# Editing a minibinder against holo-[acyl-carrier-protein] synthase

Target, holo-[acyl-carrier-protein] synthase from Planctomycetota (possibly one domain of it): MAIVAVGTEIVQCARIAQMIQQHGEQFLERVFTAAEIDHCAQRPDATGHFSRRWAAKQAVFKALRCHRRGVSWTDIEIATHPSEGPTIELHGIAADLAEEAEIDAIHLSLGGCRTQAIAYVVLCD

Starting minibinder, 66 residues: MKLYIKLQAIFEIGGKKVKLYSIYDEEEEIVYLAIVIDDKSAVIKSPDDKTYLLKNAKELFSKFSD

The predicted pose of the binder on its target:
Amino acid sequence: MAIVAVGTEIVQCARIAQMIQQHGEQFLERVFTAAEIDHCAQRPDATGHFSRRWAAKQAVFKALRCHRRGVSWTDIEIATHPSEGPTIELHGIAADLAEEAEIDAIHLSLGGCRTQAIAYVVLCD
Amino acid sequence: MKLYIKLQAIFEIGGKKVKLYSIYDEEEEIVYLAIVIDDKSAVIKSPDDKTYLLKNAKELFSKFSD
């Protein structure tokens, strides 16, 4: 197993709050899967949860070199598990790109503070 | 400007140690993120998307620590 790519992202939570306020459900459904929305919207500090997932999607998008390939943001899903931390699940064109690049594992770390969300991803073959 | 470095996580992947750092200012704003692999190479991301490649982790600390 070798490291083939890395990605990071810093997101201002206020920007996500602004997008939600201005566009509401239309913004959420374009960017997040139904499972992600269900998870994030029910929690205290929903904006923080959405922001961390946006940071993760951006970090993966950059590391996988998804620009101009037709990848949807919902192709990059942050899955939540009761017994472990969040993981990345790829769908659609993003999954095809990962297979093409022989990516076998993605390591995800989320974090931040009250005003910012951060994500790190490490792509391995 | 005085910057602070926080270790966020360590992974071991294929016998290599991967360390994840955040770098923040005196107002607790995160201004850089760094991924250090095997204490040899580092990728530093700034808010303006500049990327720095460093020879080793010691350079990270000398660049951003007091």

The site lay mainly on the target's β-strands. Binder Leu33 and Ile35 together covered target Val6, Thr8, Glu9, Ile10, Ile118 and Tyr120. Binder Tyr21 and Ile30 made backbone hydrogen bonds to target Tyr120 and Gln116, respectively. Target Lys62 formed a salt bridge with binder Asp49 and lay near binder Lys45.

All structures and binding changes described here were computed, and none was checked by experiment. Each design was made by editing the parent, the best binder up to that point, and was compared with it.

## 1. A34L and I35L

A34L with I35L was predicted to be damaging. Binder Ile35 had rested against target Val6, Thr8 and Tyr120, whereas leucine kept only Val6. Binder position 34 stayed marginal, and binder Glu29 lost its hydrogen bond to target Gln116. Either edit could have been responsible, and neither was kept.

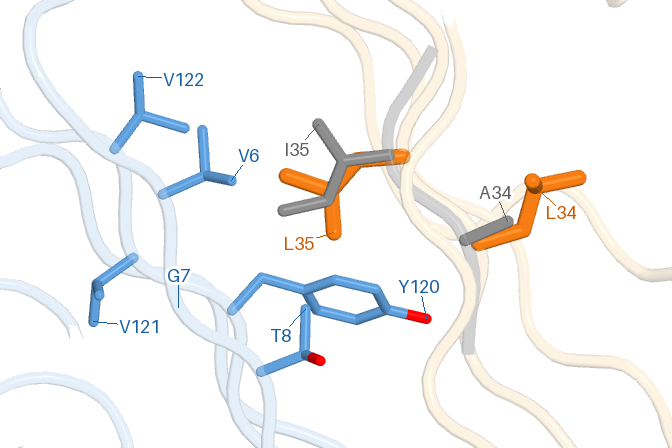
I35L and A34L near target Val6, Thr8 and Tyr120, with old side chains gray, new ones orange and target residues blue. The close-ups each come from a single predicted structure, whose polar contacts are dashed; the discussion ignores those that don't recur across predictions.

## 2. A9S, F11W and I30L

Together, A9S, F11W and I30L were predicted to be tolerated. Binder Phe11 had only grazed target His107, while tryptophan covered His107, Leu108, Ser109 and Val122. Binder position 30 traded target Ile118 for Ile10, and binder Ile13 left target Met1 and Cys124. Gains and losses may have cancelled, and the parent stayed.

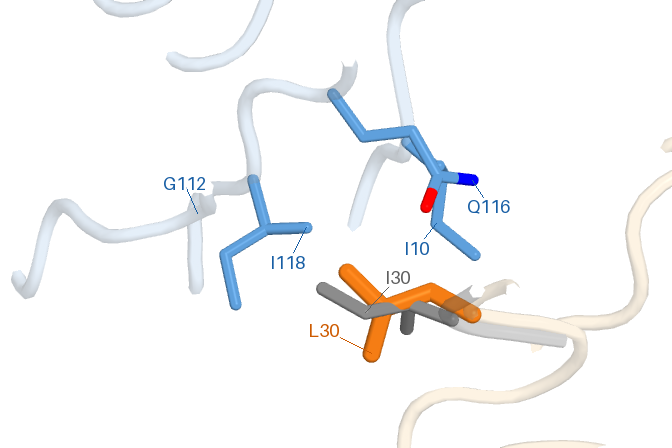
I30L with target Ile10, Gln116 and Ile118.

## 3. E29L and L33A

The prediction for E29L with L33A was neutral, so neither was adopted. Binder Leu29 could not make glutamate's hydrogen bonds to target Thr115 and Gln116, and the small Ala33 no longer reached target Glu9 or Ile118. New packing, of binder Ile30 against target Gly112 and binder Pro47 against target Ile10, perhaps compensated.

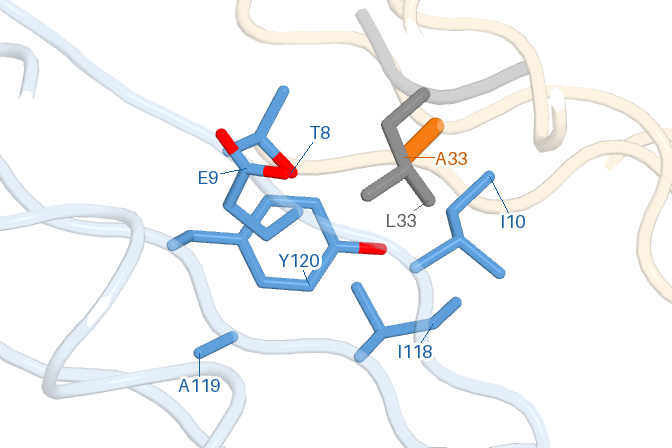
L33A with target Thr8, Ile10, Ile118 and Tyr120.

## 4. E29D and V31G

E29D with V31G was predicted to be severely damaging and was discarded. The binder could not be placed reliably, so contacts offered no explanation. Glycine generally destabilizes β-strands and may have loosened the binder's third strand.

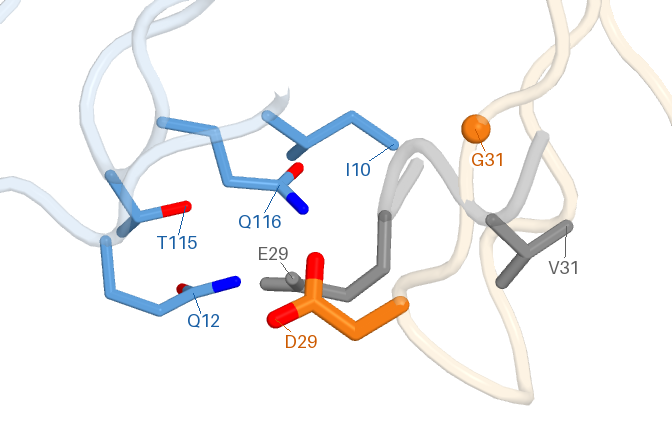
E29D and V31G laid onto the parent's pose, near target Ile10, Gln12, Thr115 and Gln116.

## 5. Q8R, F11L and Y21I

Q8R, F11L and Y21I were tolerated in the prediction, leaving the parent in place. Binder Arg8 added target Ile118 to its contact with Tyr120, while binder Leu11 found no lasting partner. Binder Ile21 retained the hydrogen bond to target Tyr120, as a backbone bond needs no particular side chain.

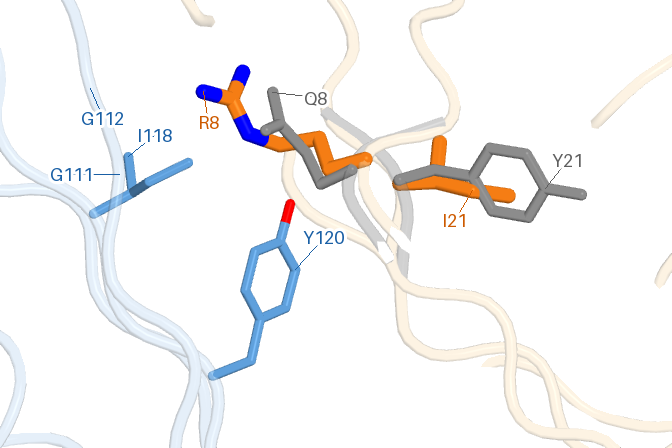
Q8R and Y21I with target Ile118 and Tyr120.

## 6. F11I and I35V

Predicted binding hardly moved with F11I and I35V, and neither was kept. Binder Ile11 settled against target His107, but the shorter Val35 gave up target Thr8 and Tyr120. Leucine had lost the same contacts in design 1, so that loss alone probably did not explain the earlier damage.

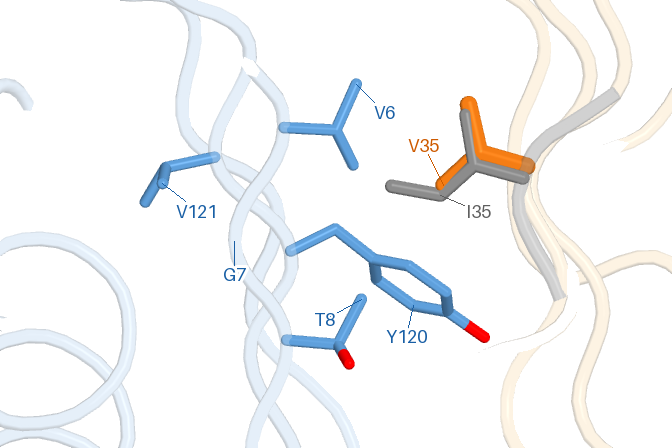
I35V with target Val6, Thr8 and Tyr120.

## 7. F11M and S65N

F11M with S65N was predicted to be advantageous, and this design became the parent. Where phenylalanine had skimmed target His107, binder Met11 lay across His107, Leu108 and Ser109, although binder Ile13 lost target Met1 and Cys124. Binder position 65 had no stable target contact either way, making the flexible, nonpolar methionine the likelier contributor.

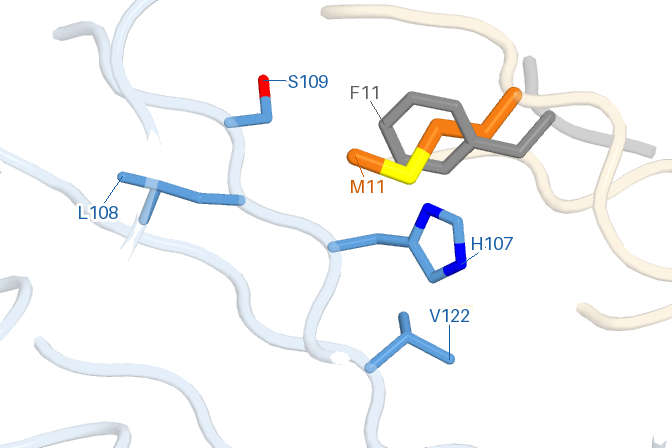
F11M with target His107, Leu108 and Ser109.

## 8. Y21H

On its own, Y21H was predicted to be strongly damaging, and it was rejected. The backbone bond to target Tyr120 survived, but binder Ile30 lost its packing against target Ile10 and Gln116 and its backbone bond to Gln116. Since isoleucine had been tolerated at binder position 21 in design 5, the binder may need a hydrophobic side chain there to hold its shape.

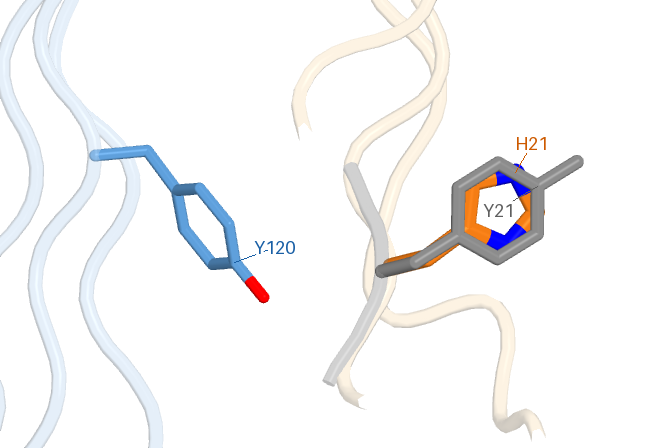
Y21H beside target Tyr120.

## 9. P47K

P47K was predicted to be advantageous and was carried forward. Proline in this binder loop had made no persistent target contact, whereas lysine leaned on target Ile10. Lysine's long hydrocarbon stem can cover a nonpolar side chain, which plausibly explained the gain.

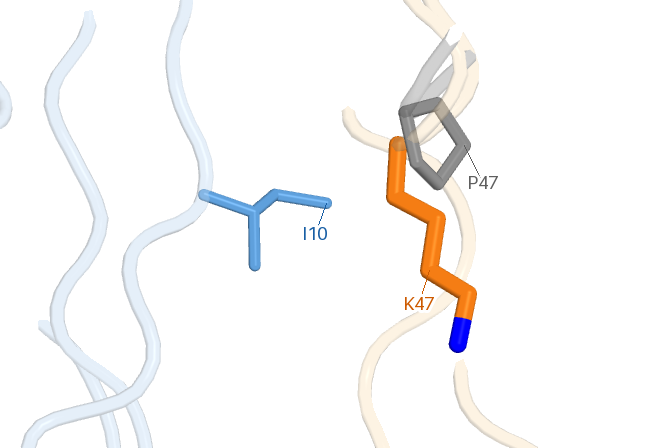
P47K beside target Ile10.

## 10. Q8M, L20I and K45E

The combination of Q8M, L20I and K45E was predicted to be damaging and was dropped. Binder Glu45 gained a hydrogen bond to target Thr8 and a salt bridge to Lys62, though it approached the like-charged Glu9. Meanwhile, binder Met8 lost glutamine's packing against target Ile118 and Tyr120, and binder Met11 came away from its patch. These losses apparently outweighed the new bonds.

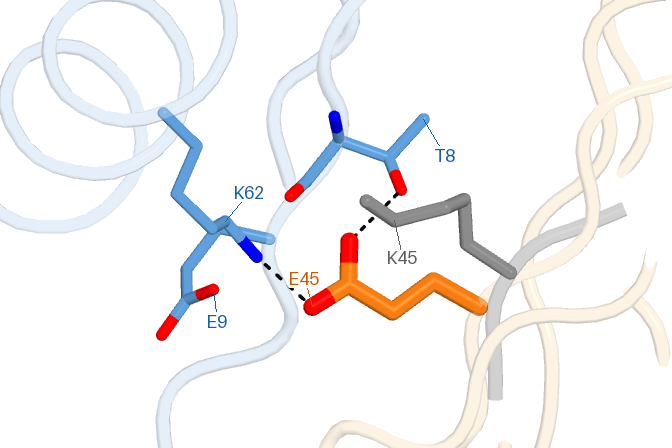
K45E with target Thr8, Glu9 and Lys62.

## 11. L33F and D49L

Severe damage was predicted for L33F with D49L, and the parent stood. No dependable model of the complex emerged. Phenylalanine may have been too bulky where binder Leu33 met target Thr8, Ile10, Ile118 and Tyr120, and binder Leu49 could not form aspartate's salt bridge to target Lys62. The two effects could not be separated.

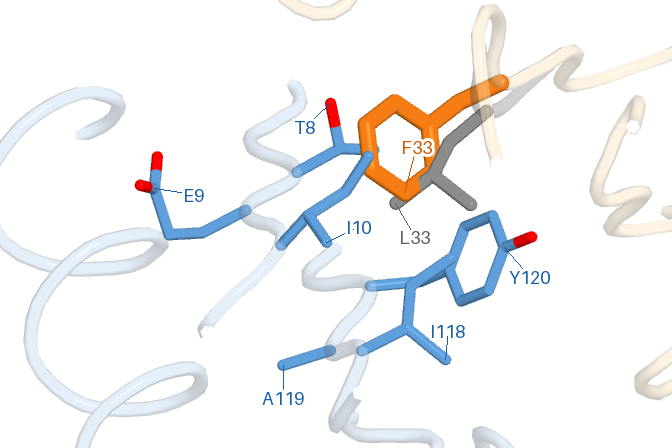
L33F with target Thr8, Ile10, Ile118 and Tyr120.

## 12. M11F

The reversion M11F was predicted to be damaging, so methionine stayed. Binder Phe11 merely brushed target Leu108 and Ser109 and no longer reached His107, while binder Gln8 lost target Ile118. This single edit isolated methionine's predicted advantage over phenylalanine, probably a matter of fitting this patch more closely.

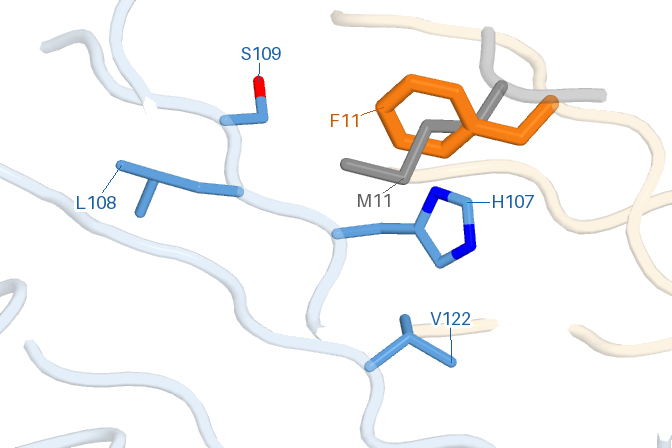
M11F with target His107, Leu108 and Ser109.

## 13. L33I and K47M

L33I with K47M came out as damaging in the prediction and was set aside. Binder Ile33 kept leucine's partners and added target Glu9, but binder Met47 made only glancing contact with target Ile10. Binder Gln8 also lost target Ile118 and Tyr120. A small shift across the interface seemed possible, with neither edit singled out.

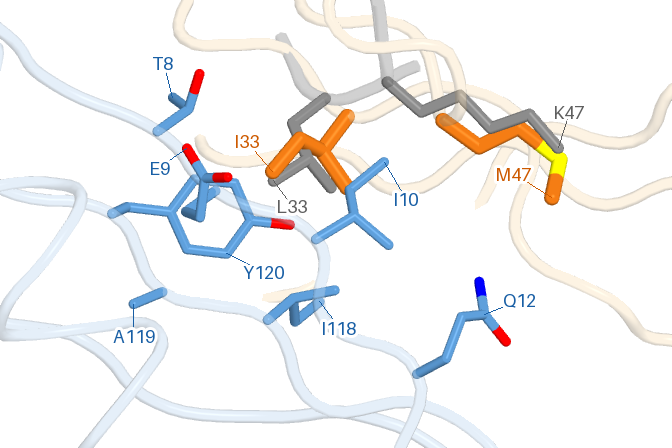
L33I and K47M with target Thr8, Ile10, Ile118 and Tyr120.

## 14. V31Q and K45E

V31Q with K45E was predicted to be advantageous, and both entered the parent. Binder Lys45 had scarcely met target Thr8; glutamate hydrogen-bonded to its backbone and side chain and formed a salt bridge with target Lys62. Binder position 31 stayed at the fringe of target Ile10, and binder Glu29 gained a hydrogen bond to target Gln12. Charge pairing probably helped, although K45E was never tested alone and had not rescued design 10.

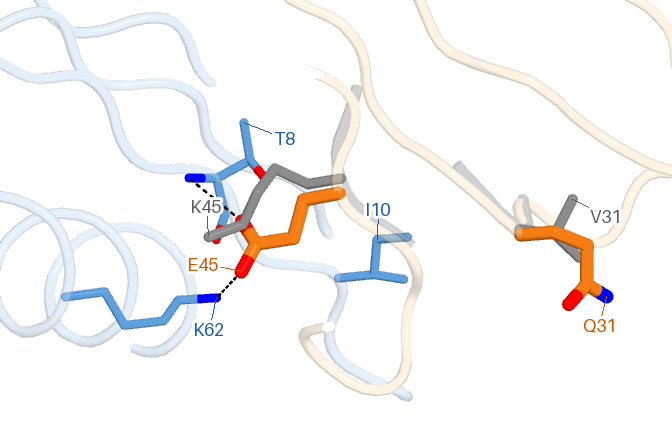
K45E and V31Q with target Thr8, Ile10 and Lys62.

## 15. Y4F, I44V and E59Q

An advantage was predicted for Y4F, I44V and E59Q together, and all were kept. None of these binder positions held a lasting target contact before or after, so contacts did not explain the gain. An effect on the binder's own fold was possible.

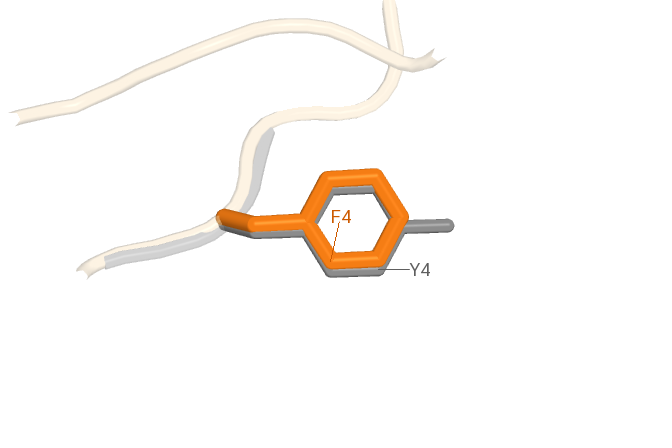
Y4F, with no target residue near enough to be drawn.

## 16. S22T and E29L

S22T with E29L was predicted to be highly damaging and was not retained. In the parent, binder Ser22 lightly touched target Tyr120, as binder Glu29 did target Gln12 and Gln116; the variant had no trustworthy placement. E29L had been tolerated in design 3, casting suspicion on the β-branched threonine, but both the parent and the accompanying edit had differed.

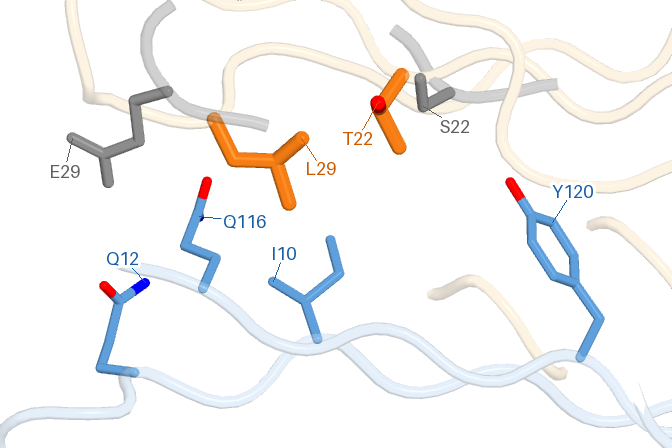
E29L and S22T laid onto the parent's pose, near target Gln12, Gln116 and Tyr120.

## 17. A9N and T51V

A9N and T51V were predicted to be tolerated, and the parent was unchanged. Binder Asn9 turned alanine's faint contact with target Ser109 into a hydrogen bond, while binder position 51 remained without a steady target partner. The new bond may only have repaid the cost of displacing water.

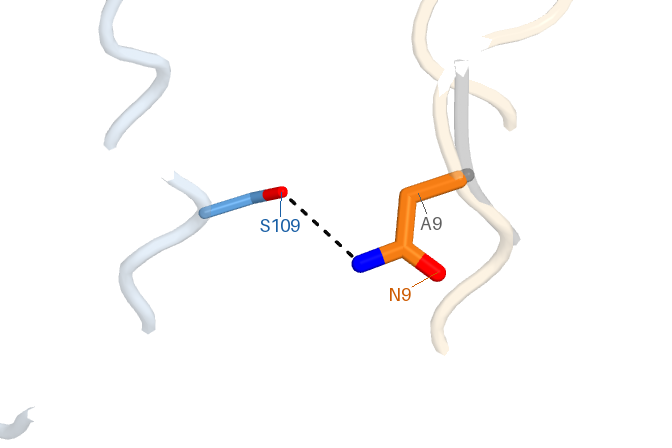
A9N beside target Ser109.

## The final design and what the target wants

The best design overall was design 15: MKLFIKLQAIMEIGGKKVKLYSIYDEEEEIQYLAIVIDDKSAVVESKDDKTYLLKNAKQLFSKFND

It carried Y4F, F11M, V31Q, I44V, K45E, P47K, E59Q and S65N, and its predicted binding was far better than that of the starting minibinder.

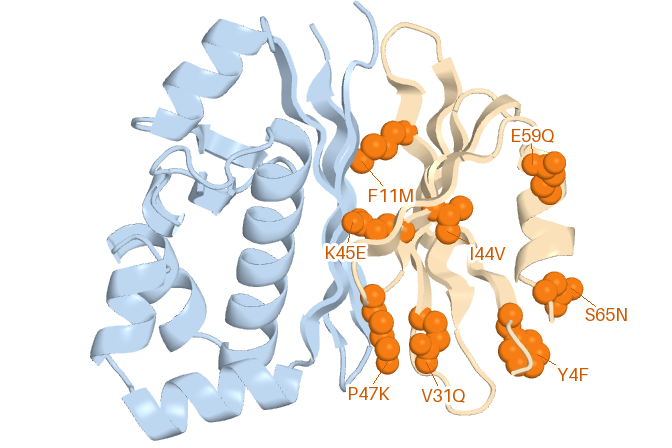
The final complex, with the target pale blue, the binder pale orange and side chains that differ from the start as orange spheres.

The predictions favored aliphatic side chains over the target's strands. Binder Leu33 and Ile35 covered the center around target Thr8 and Tyr120, flanked by binder Gln8, Ile13, Leu20, Ile37 and Val43, while binder Tyr21 and Ile30 supplied backbone hydrogen bonds. Methionine was favored at binder position 11, against target His107 to Ser109, and lysine at binder position 47, against target Ile10. The best design also offered target Lys62 two acidic partners, binder Glu45 and Asp49.

The predictions argued directly against histidine at binder position 21 and phenylalanine at 11. Binder Gly31, Phe33, Leu49 and Thr22 also looked risky, though each was tested only alongside another edit. New hydrogen bonds or broader packing did not guarantee a predicted gain, particularly when contacts elsewhere were lost.